# Designing an antibody against the YdcI S1 domain

The target was the S1 motif domain of YdcI, an uncharacterized protein from Bacillus subtilis.

Target sequence: GMELQGTVRNVVDFGAFVDIGVKQDGLVHISKLSNQFVKHPLDVVSVGDIVTVWVDGVDVQKGRVSLSMV

Starting antibody Fv, with each chain numbered sequentially: VH: QVQLVQSGAEVKKPGSSVKVSCKASGGTSGDYRISWVRQAPGQGLEYLGYIFPDYGTIRYNQKFKGRVTITADKSTSTAYMELSSLRSEDTAVYYCARDVLDDLGEPGDNYWGQGTMVTVSS VL: DVVMTQSPLSLPVTLGQPASISCRSSQSLLKNNGITALYWFQQRPGQSPRRLIYKASDRDSGVPDRFSGSGSGTDFTLKISRVEAEDVGVYYCMQSIGVQTTFGQGTKLEIK

Backbone model:
Amino acid sequence: GMELQGTVRNVVDFGAFVDIGVKQDGLVHISKLSNQFVKHPLDVVSVGDIVTVWVDGVDVQKGRVSLSMV
Amino acid sequence: QVQLVQSGAEVKKPGSSVKVSCKASGGTSGDYRISWVRQAPGQGLEYLGYIFPDYGTIRYNQKFKGRVTITADKSTSTAYMELSSLRSEDTAVYYCARDVLDDLGEPGDNYWGQGTMVTVSS
Amino acid sequence: DVVMTQSPLSLPVTLGQPASISCRSSQSLLKNNGITALYWFQQRPGQSPRRLIYKASDRDSGVPDRFSGSGSGTDFTLKISRVEAEDVGVYYCMQSIGVQTTFGQGTKLEIK
């Protein structure tokens, strides 16, 4: 639930990888990019964007933070 | 090393369906994509679609919309491609391929299955 | 759809000589993250495809250094500095810039 600012580092078919100032980038899944249906993550974000995100959880297996933009 | 083993050859009648499996062994942790590609006899490669099993994202080549279904079973490390309403033009070798993704979700190591011959004939 | 056009489609080469295969795309393959979504595959007779080059110029692990990829934008080249007998097969370029991944038509490399 923690609110953070981050920089979009890459955009792929399943979401956006966001640098939140820690060692491991977070992932915003495509379902968490907008309250509206998102056909492709590039319709919502681009590499280099500064975005506001909230922490949804931690994926220990992948060493990654799960993030949301909604 | 990742190995991809596909189900065996199939002979099918027009109008039926075929489901090809692709089982991965070895390095299954981390992000990956499974793609399906076919090759008709004497022809080039044709992309069918792909799935990111851990994220549920699936993309299809629009040429096959409504006839191709791609699924995955993470518990068995197996992906499936089903092609329905088969026609003689669907006679081809069907390949699965796996991309192990890097930490930014871009393709890294790439592996291919041995191929599955599907013959559609009356 | 992004159209991928290879030339030549048939390439007879003398053993030990260089070979060059061209691939052109109908639109730029450069992503906004700086990655060029262009890939090269080799298919030896009777075998599955094998990726040789990714990101236009990066060699896959285990691919001999006689294979090199170059180019940018819409024009790409695969070079083999000295062709060996095991290089016989069909070579495909592939793009993944859009939602539709497409292959070139293939270039059949043969020893003459």

All structures and all effects on binding described here were computed predictions, not measurements.

## The loops around target N10 and F14

The first variant combined heavy L104S with light N32S. In the starting design, which served as the reference until something bettered it, heavy L104 lay against target N10 and hydrogen-bonded to it through the backbone, while light N32 rested on target V47. The variant's affinity was estimated to be close to that of the reference. Heavy S104 kept the backbone bond and added a hydrogen bond to target D25, but light S32 only grazed target V47. Gains and losses probably cancelled, and neither change was kept.

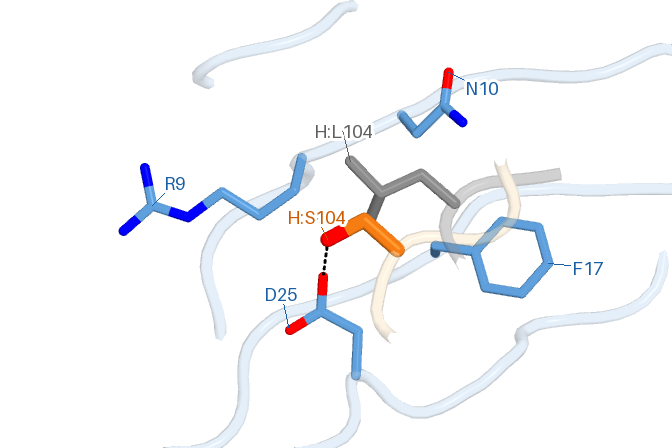
Heavy L104S near target R9, N10, F17 and D25, with the old side chain gray, the new one orange and target residues blue. These views use one predicted model apiece and draw its polar contacts as dashes; a bond that most other predictions lack is treated as absent in the text.

Heavy T57K replaced a CDR-H2 threonine that sat against target D13 and F14. Benchmarked against the reference, it ranked lower for predicted binding. The lysine touched both residues but formed no salt bridge, and heavy Y50 and F52 lost their packing against target D13. The long side chain may have disturbed its aromatic neighbours.

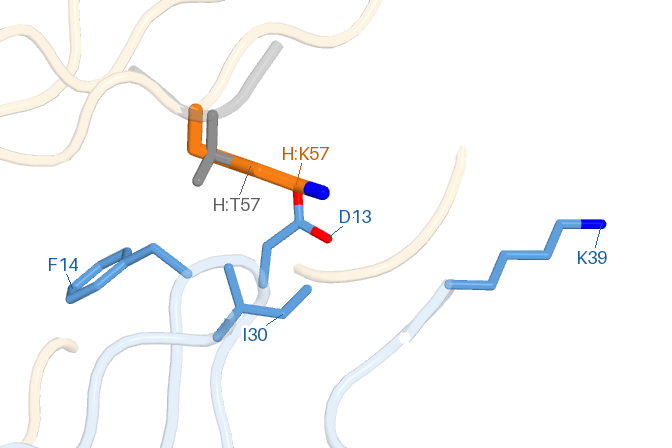
Heavy T57K beside target D13, F14, I30 and K39.

Heavy D31E, T57V, D103Q and G105W came together. Heavy D31 had formed salt bridges with target K62 and R64, and heavy T57 had contacted target D13 and F14. Heavy D103 and G105 had skimmed target F17, the glycine also brushing target V12. The prediction was that this binder might well hold the target less avidly. Heavy E31 kept both salt bridges and heavy W105 spread over target F14, F17, D25 and R64, but heavy Y55 and L104 lost contacts. The tryptophan may have crowded them, although no single change could be blamed.

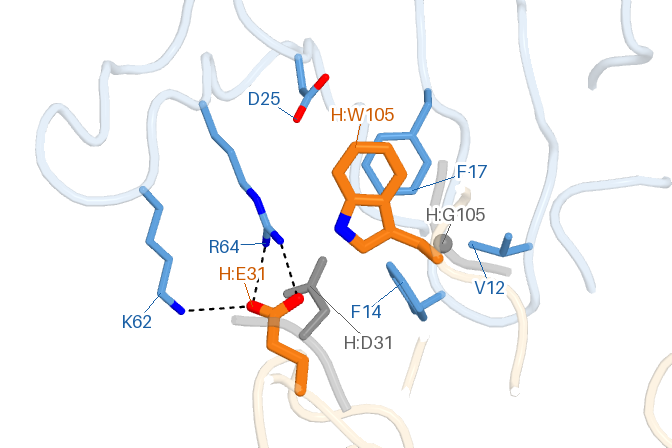
Heavy D31E and G105W among target V12, F14, F17, D25, K62 and R64.

## Heavy positions 55 and 104

The next variant carried heavy Y55L, T57I, D99N and L104G. Heavy Y55 had lain across target F14, L27 and H29 while hydrogen-bonding to target K62 and R64. Heavy T57 had met target D13 and F14, heavy L104 had held target N10, and heavy D99 had no lasting contact. With these changes, the modelled complex weakened greatly. The antibody could not be placed reliably, which left no new contacts to interpret.

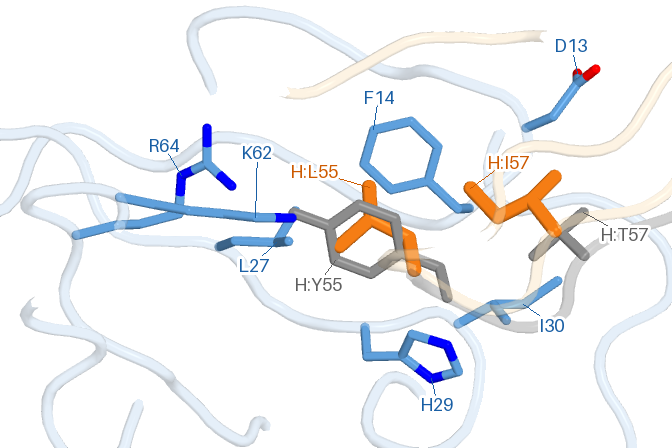
Heavy T57I and Y55L laid onto the reference pose, near target D13, F14, L27 and H29.

Heavy Y55V alone removed the ring that reached from target F14 to K62 and R64. Its predicted affinity, set against the reference, came out behind. Valine still touched target F14 and H29 and made a backbone hydrogen bond to the latter, but it missed target L27, K62 and R64. It was probably too short to make up for the tyrosine.

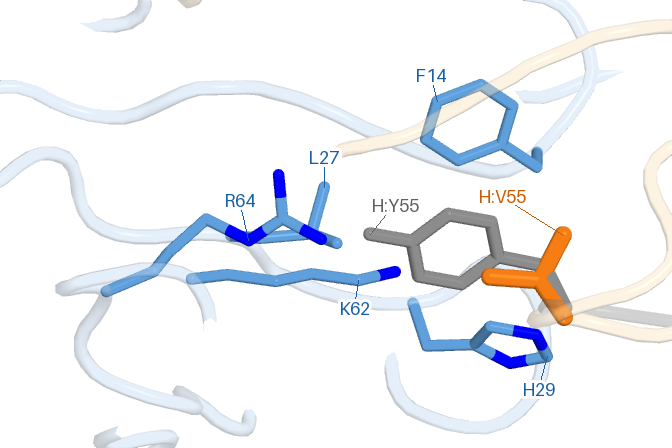
Heavy Y55V with target F14, L27, H29, K62 and R64.

Heavy Y55A trimmed the same tyrosine further, alongside heavy D54Q, which replaced a salt-bridge partner of target K62. Affinity was estimated to be lower than that of the reference. Heavy A55 retained packing only with target F14, plus a backbone bond to target H29, and heavy Q54 scarcely reached target K62. Lost charge pairing and lost surface could both have contributed.

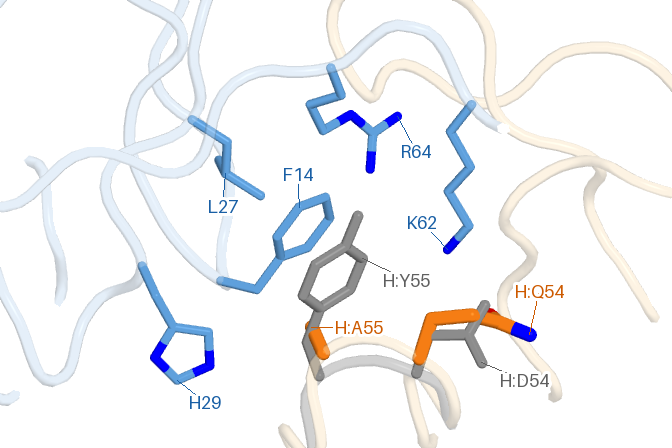
Heavy Y55A and D54Q facing target F14, L27, H29, K62 and R64.

Heavy L104G, on its own, removed the side chain that leaned on target N10. It ranked far below the reference for predicted binding, and no dependable binding mode emerged. Since serine had been tolerated here, the leucine's bulk seemed dispensable. More likely, glycine's flexibility unsettled the CDR-H3 backbone that bonded to target N10.

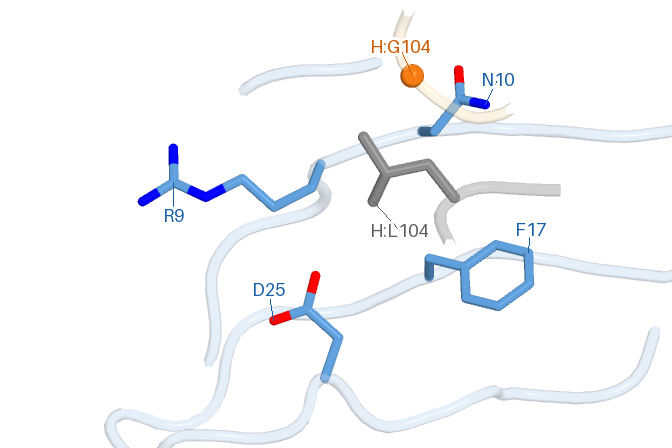
Heavy L104G superimposed on the reference pose, with target R9, N10, F17 and D25.

Heavy F52N, Y55D and L104M were then joined with light N32Q. Heavy F52 had covered target D13 and F14, heavy Y55 the patch around target H29, heavy L104 target N10, and light N32 target V47. The calculation suggested a much less avid binder. Its position was too uncertain to assign contacts, but swapping two aromatic rings for small polar groups plausibly stripped target F14 of its cover.

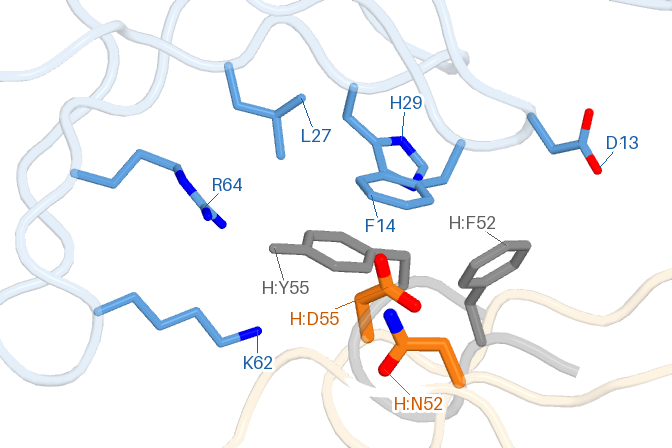
Heavy Y55D and F52N laid onto the reference pose, around target D13, F14, L27 and H29.

Heavy Y55N and L104N put asparagines in place of the tyrosine on target F14 and the leucine on target N10. Owing to the pair, the complex was predicted to weaken sharply. Again there was no trustworthy structure. Losing nonpolar surface in two loops at once may have been too costly.

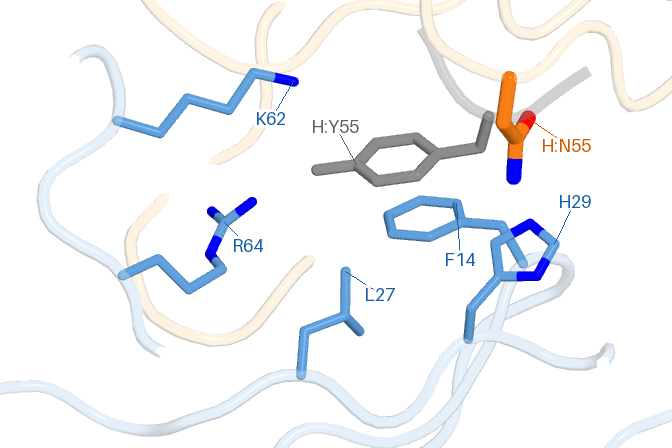
Heavy Y55N overlaid on the reference pose, beside target F14, L27, H29, K62 and R64.

Heavy L104R and light N32Q, still made on the starting design, replaced the residues resting on target N10 and V47, respectively. Predicted affinity came out ahead, and this variant became the reference. Heavy R104 preserved the backbone bond to target N10, formed a salt bridge with target D25 and lay along target R9 despite their like charges. Light Q32 contacted target S46 and V47 and hydrogen-bonded to the latter's backbone. Longer polar side chains apparently reached new partners, though their contributions were not separated.

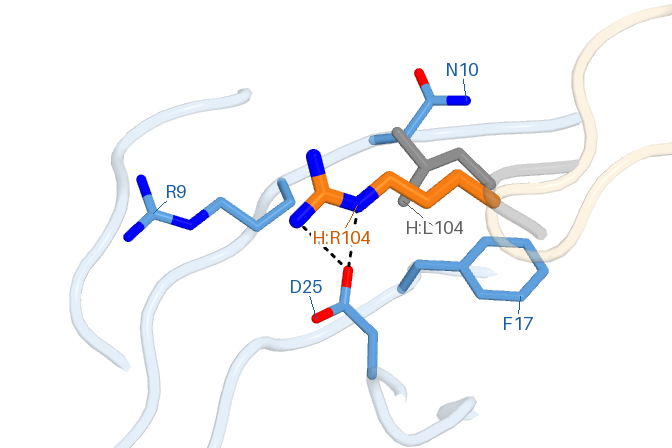
Heavy L104R among target R9, N10, F17 and D25.

## Beside target F14 and F17

Heavy T57V changed a threonine that, in the new reference, packed only against target D13. Affinity was estimated to be higher, and the change was carried forward into the reference. Valine touched both target D13 and F14. It has nearly the shape of threonine, with a methyl in place of the hydroxyl, which probably suited the neighbouring phenyl ring. Its earlier appearance in a losing combination had concealed this potential.

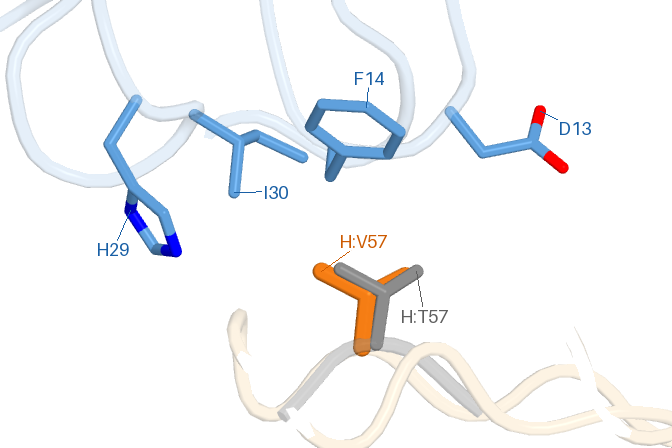
Heavy T57V next to target D13, F14, H29 and I30.

Heavy D103F replaced an aspartate that only brushed target F17, Q24 and R64. Compared with the reference, it ranked lower for computed binding. The phenylalanine made just glancing contact with target F17 and R64, so the contacts did not explain the drop. Possibly the acid had been useful near the basic target R64.

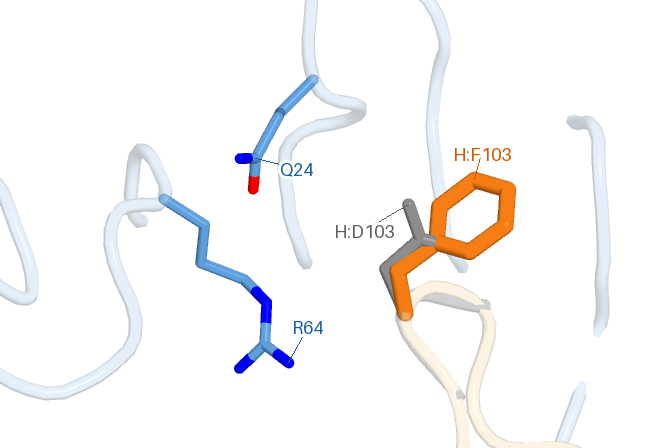
Heavy D103F near target Q24 and R64.

Heavy D103P altered the same lightly engaged aspartate, together with heavy G30A at the edge of target K62. By the prediction, this antibody might well bind far less avidly. Heavy A30 remained peripheral. Heavy P103 gained packing with target F17 and D25 and a backbone bond to target N10, but heavy L101 came away from target F14 and heavy D31 stopped packing against target K62. Proline may have reshaped CDR-H3, although an effect of the alanine could not be excluded.

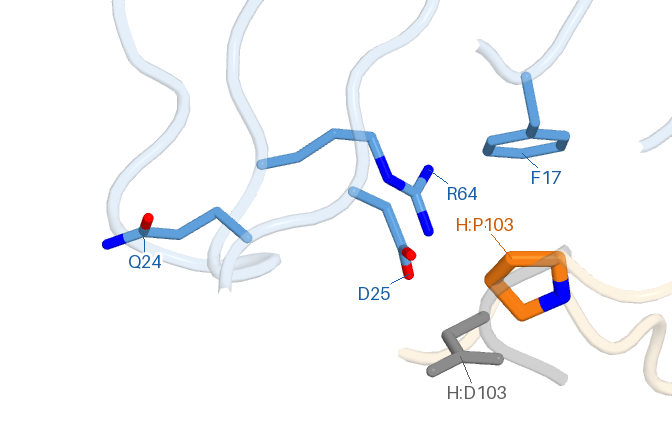
Heavy D103P with target F17, Q24, D25 and R64.

## The residues around target D13

Heavy F52Y added a hydroxyl to the ring over target D13 and F14, while light V99Y enlarged a residue that just reached target H40. With both changes, the modelled complex stayed about as stable as before, and neither was kept. Heavy Y52 packed as the phenylalanine had, with no new hydrogen bond, and light Y99 settled against target D13 and H40. The extra contact brought no evident net benefit.

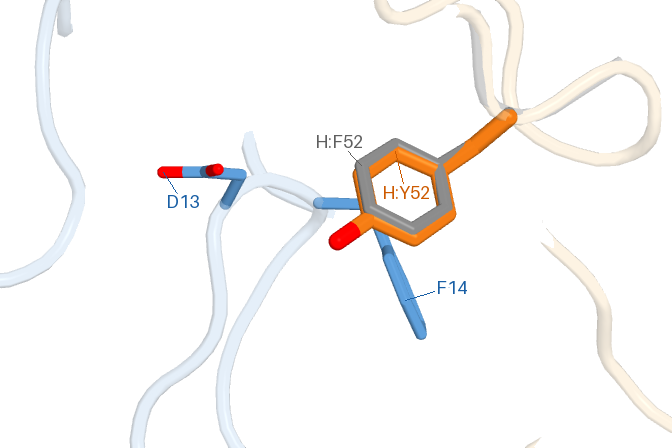
Heavy F52Y against target D13 and F14.

Heavy F52T, R59Y, D103Q and R104Y followed. Heavy F52 had covered target D13 and F14, and heavy R59 had bonded to the backbone of target K39. Heavy D103 had made only faint contacts, whereas heavy R104 had engaged target R9, N10 and D25. Set against the reference, expected affinity came out behind. Heavy T52 kept only target F14, heavy Y59 had no stable partner, and heavy Q103 stayed marginal. Heavy Y104 retained the backbone bond and met target F17, but lost the salt bridge. These losses presumably outweighed a new salt bridge between heavy R33 and target D13.

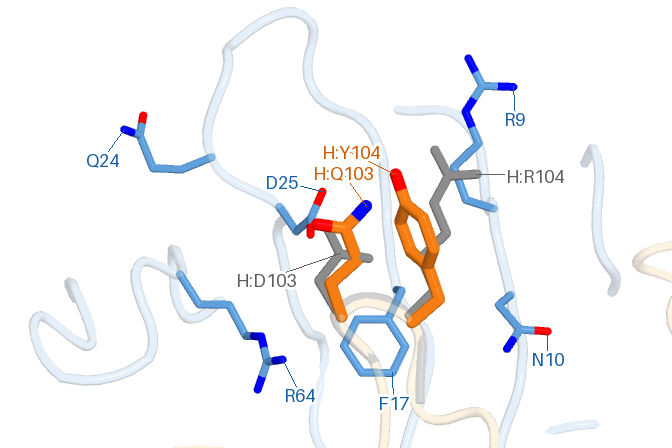
Heavy R104Y and D103Q near target R9, N10, F17, Q24, D25 and R64.

Another variant joined heavy F52Y, Y55L and G108L with light T101P. Heavy F52 had lain on target D13 and F14, and heavy Y55 had spanned target F14, L27, H29, K62 and R64. The other two positions had no persistent target contact. Affinity was estimated to exceed that of the reference, and all four changes were carried forward.

Heavy Y52 now hydrogen-bonded to target D13, which also gained a salt bridge from heavy R33. Heavy L55 kept the packing with target F14 and H29 and the backbone bond to the latter, so the old tyrosine's longer reach was dispensable in this setting. Heavy L108 and light P101 still made no lasting contact, and any effect of theirs was probably indirect. Better polar pairing around target D13 was a plausible source of the gain.

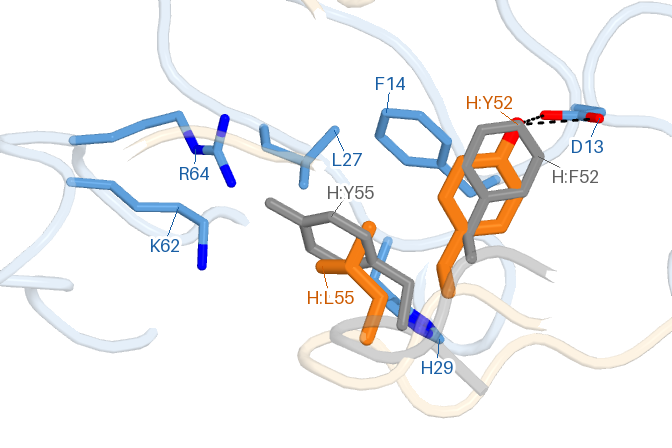
Heavy Y55L and F52Y with target D13, F14, L27, H29, K62 and R64.

Heavy Y52F took from this new reference the hydroxyl that bonded to target D13. The variant ranked lower for predicted binding. The ring still covered target D13 and F14, but both the hydrogen bond and the heavy R33 salt bridge disappeared. The hydroxyl therefore seemed to help organize this site. Because tyrosine had brought no net gain alongside light V99Y, its value probably depended on the surrounding changes.

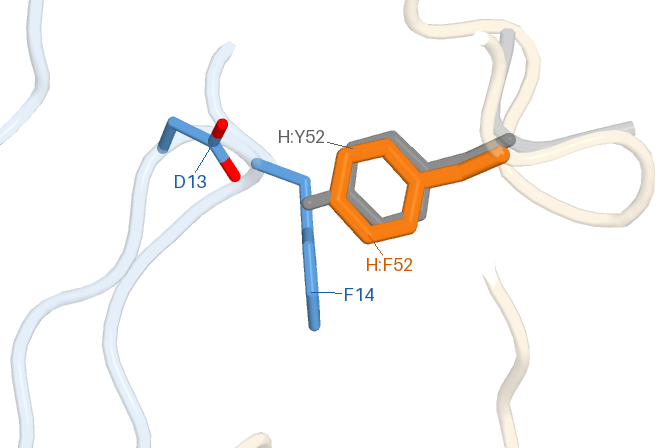
Heavy Y52F beside target D13 and F14.

## The interface as a whole

The best design carried heavy F52Y, Y55L, T57V, L104R and G108L with light N32Q and T101P. Its predicted binding was far better than that of the starting design, and its interface was modelled with confidence.

Final sequence: VH: QVQLVQSGAEVKKPGSSVKVSCKASGGTSGDYRISWVRQAPGQGLEYLGYIYPDLGVIRYNQKFKGRVTITADKSTSTAYMELSSLRSEDTAVYYCARDVLDDRGEPLDNYWGQGTMVTVSS VL: DVVMTQSPLSLPVTLGQPASISCRSSQSLLKQNGITALYWFQQRPGQSPRRLIYKASDRDSGVPDRFSGSGSGTDFTLKISRVEAEDVGVYYCMQSIGVQPTFGQGTKLEIK

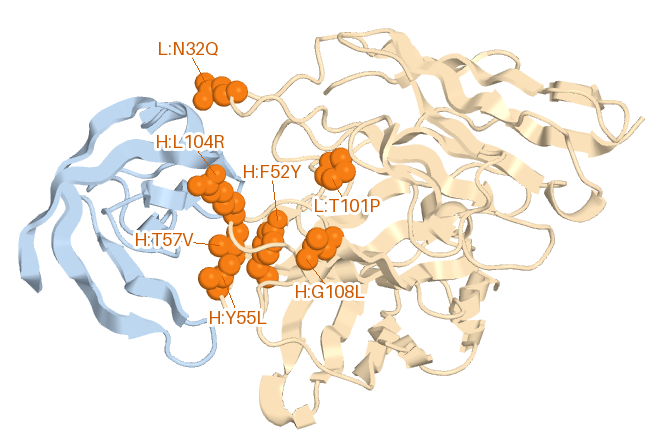
The whole final complex, with the target pale blue, the binder pale orange and side chains that differ from the start as orange spheres.

The predictions favored polar partners for target D13 next to a nonpolar cover for target F14. Heavy R33, Y50 and Y52 supplied the salt bridge and hydrogen bonds, while heavy L55, V57, L101 and the ring of heavy Y52 supplied the cover. Heavy position 57 did best with a compact hydrophobic residue. Position 55 of that chain suited tyrosine or, with the accompanying changes, leucine.

Across the site, the favored design held target N10 through the backbone of heavy R104, helped by heavy E106 and light N33. Long polar side chains did well as a pair, with heavy R104 reaching target D25 and light Q32 reaching target S46 and V47. The acids heavy D31 and D54 complemented the basic patch of target K62 and R64.

The predictions argued most clearly against glycine at heavy 104, and also against lysine at heavy 57, valine at heavy 55 and phenylalanine at heavy 103. Small polar residues at heavy 52 or 55, proline at heavy 103 and tryptophan at heavy 105 were suspect, but appeared only in combinations. Overall, the predictions favored well-matched charges and hydrogen bonds, added while target F14 stayed covered, over extra bulk at the interface.